Mutating a minibinder against a gammaproteobacterial cytoplasmic protein

A tryptophan on one of the target's strands marked the site, with leucines and a loop proline nearby and a stretch rich in arginine and lysine alongside. The target was a cytoplasmic protein from Gammaproteobacteria, and the binder a helical design of 66 residues.

Target sequence: MLKKQETKNEKKDGWPDYFPSDLELPPKDAVDATGTLYRLVRSLPPTEECFWSTHQEQPTRHEKCNTLEKKEAVYGTSMWASKDLLLEAMESLPEALKQRKLACGVVNASMGKMRKTLEEGHITLWLKKSSQIHINFSEAK

Starting binder: NKLLKSIPYIFIMNDEDLKAYVNENVDSKEEFEAVAKEAVENGILSEDDKEEAEYLVGPFIEAKEQ

Co-folded model of the target and the binder:
């Protein structure tokens, strides 16, 4: 017997279970992930944990958000689309973050959706639970 | 200045990073509030963003000031 279990899967479509049901995630204006992205990671080669969302690192962070945009971003992962802009932003970051390593990788639609956020060059990437994104990332040159 | 340029990135810092950020860059609540007000005036933050930023960093400033 063939049962169409996919009607809810299209709305869920492999997104993490921790995405709250009262938000539309990824946001409607997010686009398919694409291009070369950069991120500060704790290790090279990166592990899956290197790409945890703010929510995965701090499950209660959404409680501090007072705007929809900030609450949506909590469930995504910070990335940069430009190495130079990431390096420029690093000048303003704490010294502890400057000890992290710069990783680079190509992302695609099977990994999730993304949106330009914050300042020029910054991206929020909402990852599917099976993305395996860390496999595509290595030391940036 | 450095605080003004860095203030948008507060929203992507976890608590460990926020503590380090405050310890390195913020000497007082008054200083941070002045920079956040300038960020609103320059269109870098909305009023809601300013309120959230102050809420996020406040505990770490308070702990530093002891």

Nothing here was measured: structures and binding outcomes alike are predictions. Each round mutated the working design, the best so far, and was compared with it.

Round 1. N25F replaced a helix 2 asparagine that had no lasting contact with the target. It was predicted to be an improvement. Phe25 lay against target Ser92, Leu93 and Pro94, probably covering nonpolar surface that the asparagine had left unused. The mutation joined the working design.

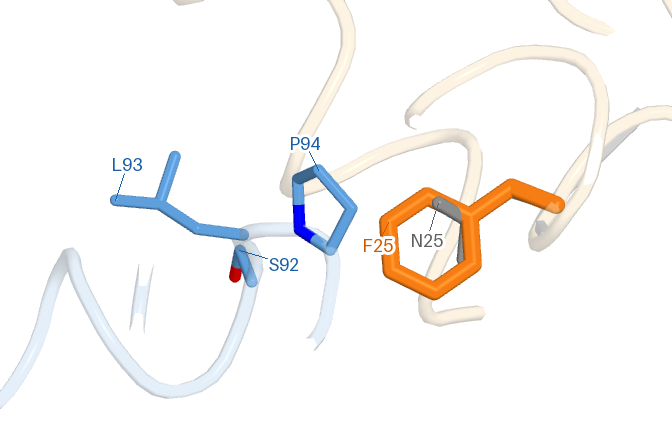
N25F with target Ser92, Leu93 and Pro94, showing the old side chain in gray, the new in orange and target residues in blue. These views use one predicted model apiece and draw its polar contacts as dashes; some don't hold up in repeat predictions, and the text doesn't count them.

Round 2. P8Y changed a helix 1 proline that only grazed target Leu118. The binder was predicted to bind less tightly. Tyr8 rested on Leu118, but this closer contact did not explain the loss.

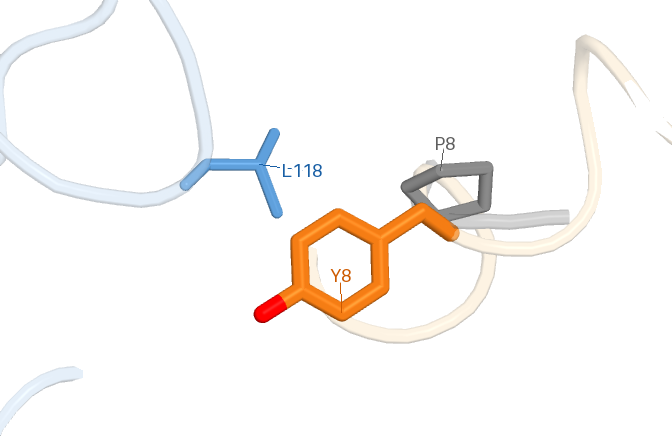
P8Y beside target Leu118.

Round 3. E52Q altered a helix 4 glutamate that touched target Cys65 and Lys70 and hydrogen-bonded to the Asn66 backbone. With it introduced, computed affinity fell. Gln52 kept those contacts and added a bond to the target's Lys64 backbone, while binder Asp15 gained a salt bridge to target Arg61. These contacts offered no clear reason for the drop.

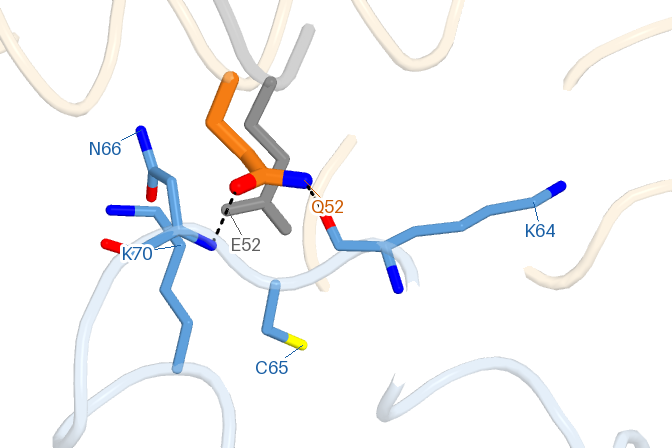
E52Q with target Lys64, Cys65, Asn66 and Lys70.

Round 4. E16D, D48G and D49A came together. Binder Glu16 and Asp49 had formed salt bridges with target Arg42 and Lys70, respectively, and binder Asp48 had met target Asn66 and Thr67. The set was a large predicted setback, and no reliable bound arrangement emerged. Weakened charge pairing or a glycine loosening helix 4 could have been responsible, but neither was isolated.

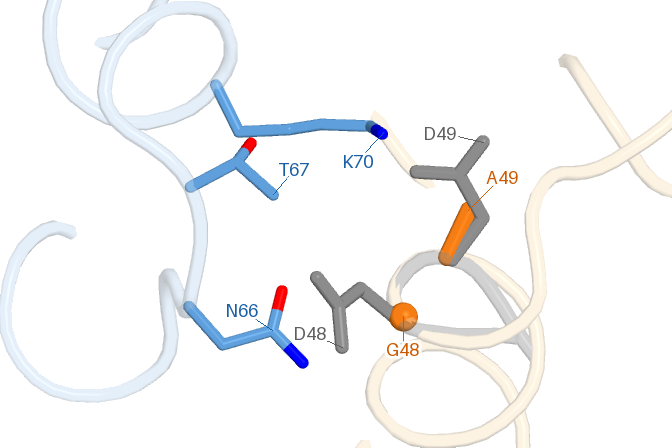
D48G and D49A, laid onto the earlier design's pose, with target Asn66, Thr67 and Lys70.

Round 5. S6G, Y9S and M13E were combined. Binder Ser6 had touched target Ser92, and Met13 had made a backbone hydrogen bond to target Arg61. Binder Tyr9 had nestled among target Trp80, Ala89, Ser92, Leu93 and Leu118 while hydrogen-bonding to Glu119. The variant was expected to bind far less tightly and could not be placed with confidence. Losing the tyrosine ring was a plausible cause, though the other mutations may have contributed.

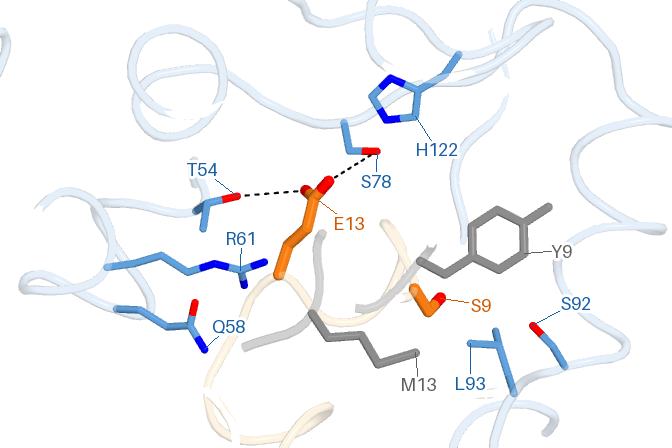
M13E and Y9S with target Thr54, Gln58, Arg61, Ser78, Ser92, Leu93 and His122.

Round 6. F11I replaced a helix 1 ring lying against target Lys70. Modelled affinity declined. Ile11 instead touched target Leu118 and made a backbone hydrogen bond to Arg61. Among other shifts, binder Tyr9 and Ile12 lost target Ser92 and Ser78, respectively, suggesting that the branched side chain seated the helix less well.

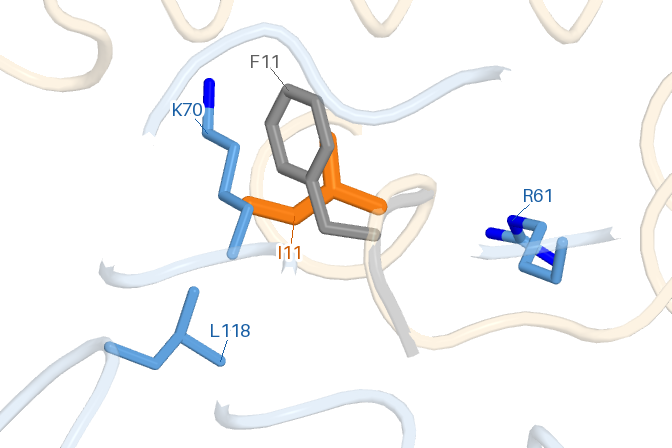
F11I with target Arg61, Lys70 and Leu118.

Round 7. D15Y changed a helix 2 aspartate that hydrogen-bonded to target Gln58 and paired with Lys64. The prediction was a large setback, with no dependable placement of the binder. A bulky, neutral ring probably could not stand in for a small acid beside this basic patch.

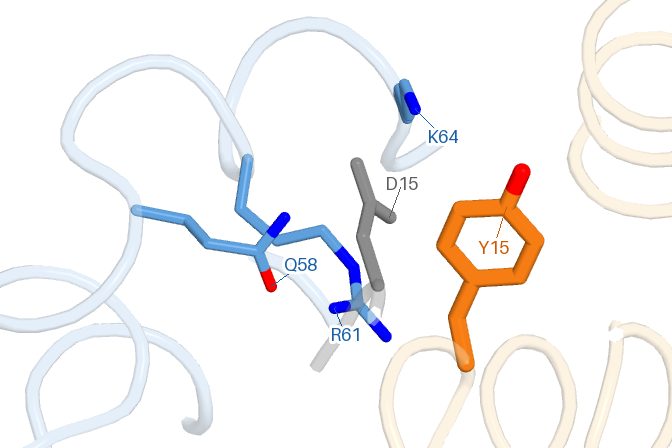
D15Y, laid onto the earlier design's pose, with target Gln58, Arg61 and Lys64.

Round 8. E24N shortened a helix 2 side chain that lay on target Pro94 and hydrogen-bonded to the Glu95 backbone. Predicted binding was far weaker, and the complex was too uncertain to assign contacts. A short, polar asparagine may have covered the proline poorly.

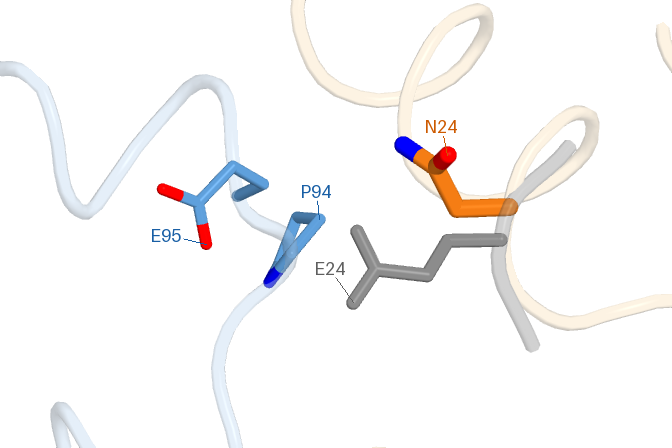
E24N with target Pro94 and Glu95.

Round 9. S6Q lengthened the helix 1 residue resting on target Ser92. Computed affinity fell sharply. Gln6 added a hydrogen bond to that serine's backbone, but binder Tyr9 lost its bond to target Glu119, and binder Phe25 left Ser92. The larger side chain may have crowded its neighbours.

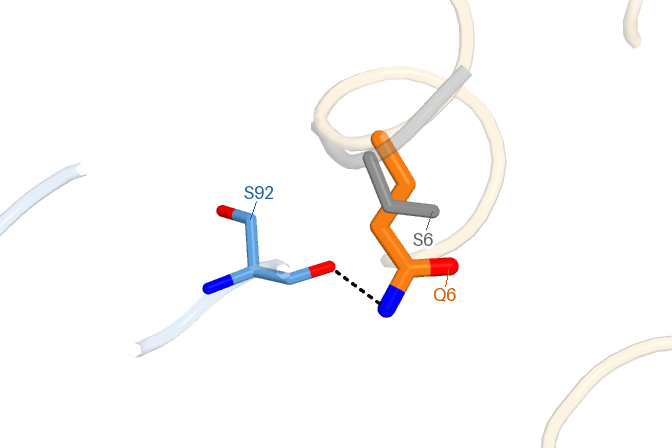
S6Q beside target Ser92.

Round 10. P8K replaced the proline that skimmed target Leu118. It was a predicted improvement. Lys8 formed a salt bridge with target Glu119, although binder Asp15 lost its bridge to target Lys64. A complementary charge apparently supplied what neither proline nor tyrosine could. The mutation was carried forward.

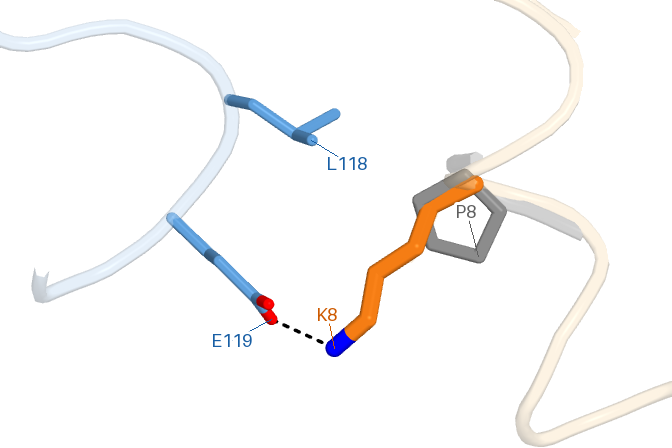
P8K with target Leu118 and Glu119.

Round 11. L18I, Y21S and E52M were made together. Binder Leu18 had brushed target Arg61, and Tyr21 had lain on target Pro94. Binder Glu52 had touched target Lys64 and Lys70 and bonded to the Asn66 backbone. The variant was expected to bind more tightly. Ile18 and Ser21 kept the same partners, while Met52 settled against target Cys65 and Lys70. Methionine may have suited the cysteine and the lysine's hydrocarbon stem, but no mutation could be credited alone. All three entered the working design.

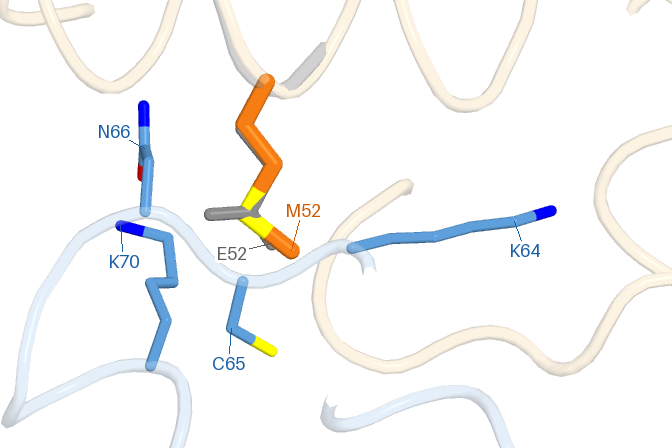
E52M with target Lys64, Cys65, Asn66 and Lys70.

Round 12. K2L, E54I and Y55E were combined. Binder Lys2 had bonded to the target's Glu91 backbone, near the like charge of Lys98. Binder Glu54 had no regular partner, and Tyr55 had leaned on target Lys64. Predicted affinity held steady. Leu2 touched target Ser92, Ile54 stayed free and Glu55 paired with target Lys64, while binder Ser6 and Tyr9 lost Ser92. Gains and losses may have cancelled, and the set was not kept.

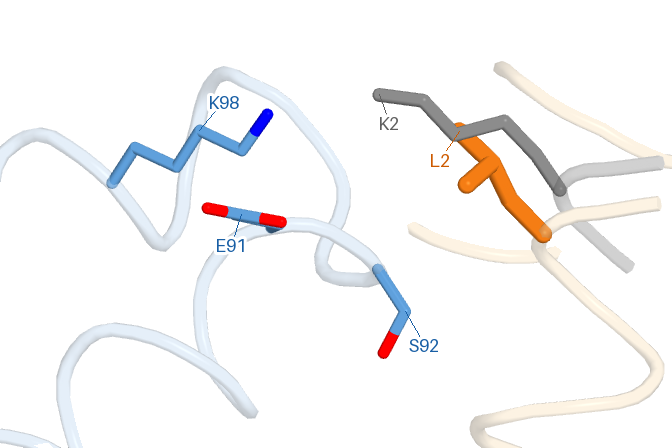
K2L with target Glu91, Ser92 and Lys98.

Round 13. L56E replaced a helix 4 leucine lying against target Arg61 and Lys64. It was a predicted setback. Glu56 formed salt bridges with both, but binder Asp15 lost the bridge it had by then with Arg61. The new acid may have competed for that partner while giving up useful nonpolar contact.

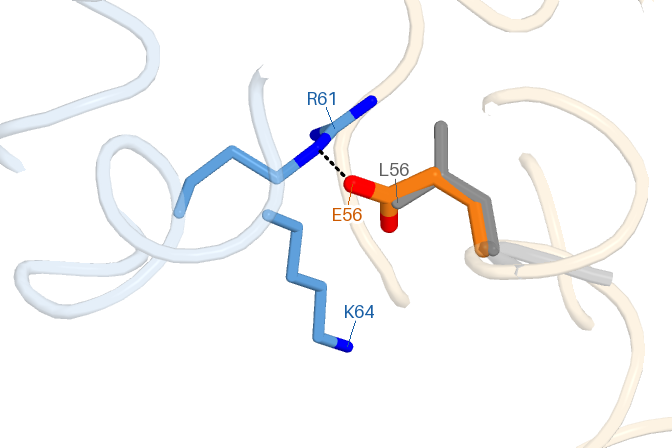
L56E with target Arg61 and Lys64.

Round 14. K5L changed a helix 1 lysine that scarcely reached target Ser92. The binder was modelled as binding less tightly. Leu5 settled on Ser92, which binder Ser6 and Tyr9 both lost, and Tyr9 also left target Ala89. Helix 1 may have shifted unfavorably despite new contacts for binder Phe11, though the same losses had carried no net cost in round 12.

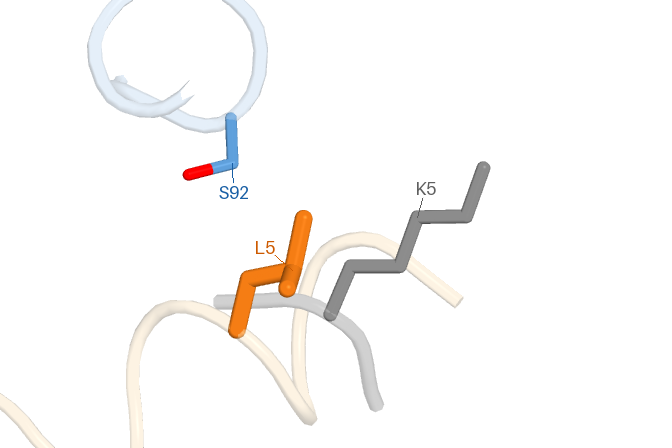
K5L beside target Ser92.

Round 15. A20L enlarged a helix 2 alanine touching target Pro94. Computed affinity was about unchanged. Leu20 also reached target Ala96 and Leu97, but that extra coverage apparently added little. Ala20 stayed.

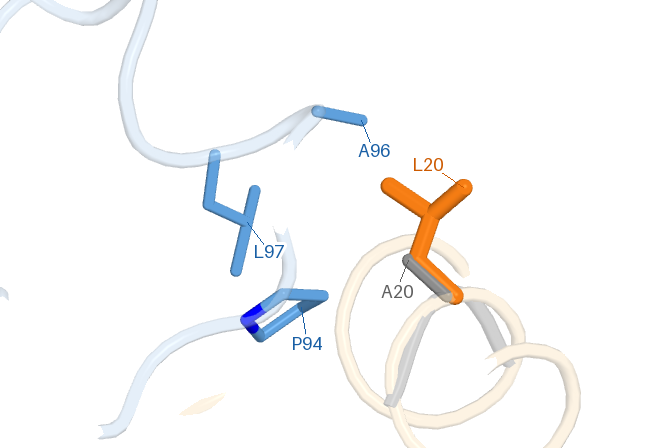
A20L with target Pro94, Ala96 and Leu97.

Round 16. E24L replaced the glutamate that met target Pro94 and the Glu95 backbone. The prediction was a wash. Leu24 kept the proline contact without the hydrogen bond. Taken with E24N, this suggested that enough hydrocarbon against Pro94 mattered more than that bond. Glu24 was retained.

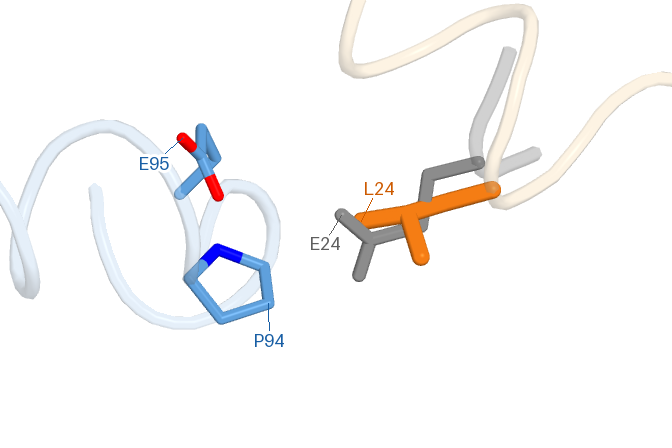
E24L with target Pro94 and Glu95.

Round 17. K2L, now alone, removed the lysine bonded to the target's Glu91 backbone near Lys98. The variant was expected to bind about as tightly. Leu2 touched target Ser92, and relief from charge repulsion perhaps balanced the lost bond. The working design kept Lys2.

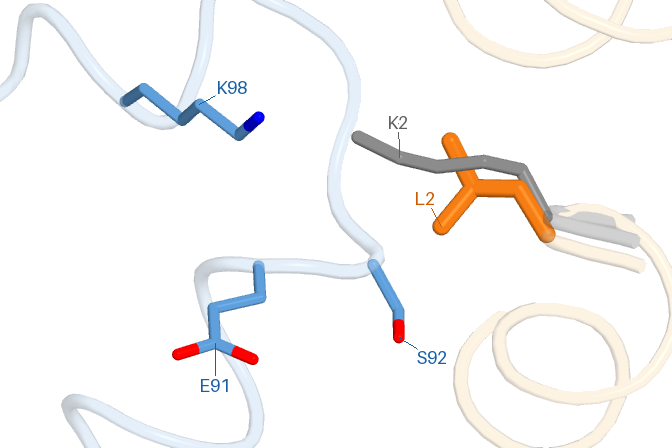
K2L with target Glu91, Ser92 and Lys98.

Round 18. E51H changed a helix 4 glutamate in marginal contact with target Asn66. Modelled affinity stayed level. His51 was equally peripheral, probably leaving its chemistry little influence, and it was not adopted.

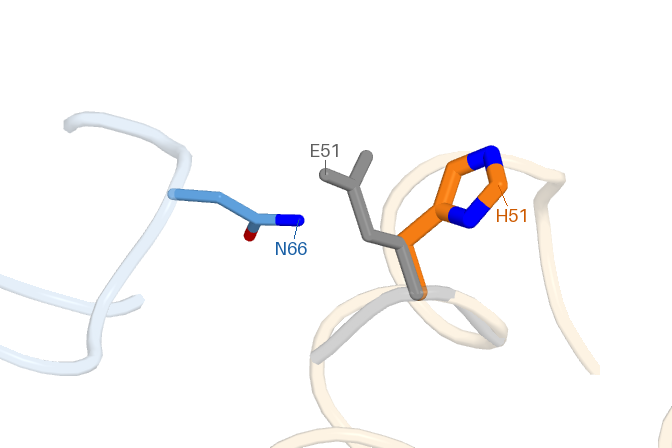
E51H beside target Asn66.

The best design was the one from round 11, carrying P8K, L18I, Y21S, N25F and E52M. It was predicted to bind far better than the start, with a confidently modelled interface.

Final binder: NKLLKSIKYIFIMNDEDIKASVNEFVDSKEEFEAVAKEAVENGILSEDDKEMAEYLVGPFIEAKEQ

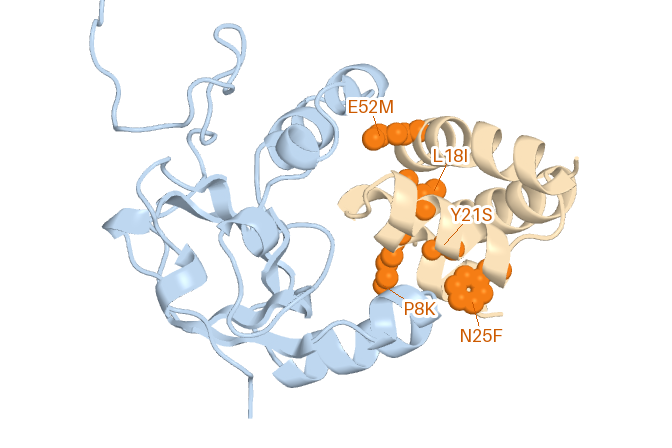
The whole final complex, with the target pale blue, the binder pale orange and side chains that differ from the start as orange spheres.

On binder helix 1, the predictions favored Tyr9 against target Trp80 and its neighbouring leucines, with binder Ile12 alongside, although neither was mutated alone. They preferred a small residue at position 6, a positive charge at 8 facing target Glu119, and phenylalanine over isoleucine at 11. On helix 2, they favored a small acid at 15 near target Gln58 and Arg61, and coverage of target Pro94 by an aromatic ring at 25 and glutamate or leucine at 24. On helix 4, they favored leucine at 56, while support for methionine at 52 and for the binder's acids at 16, 48 and 49 came only from combined mutations.

The predictions argued against leucine at binder position 5, glutamine at 6 or 52, tyrosine at 8 or 15, asparagine at 24 and another acid at 56. Added contacts alone were a poor guide, especially when established ones were lost in exchange.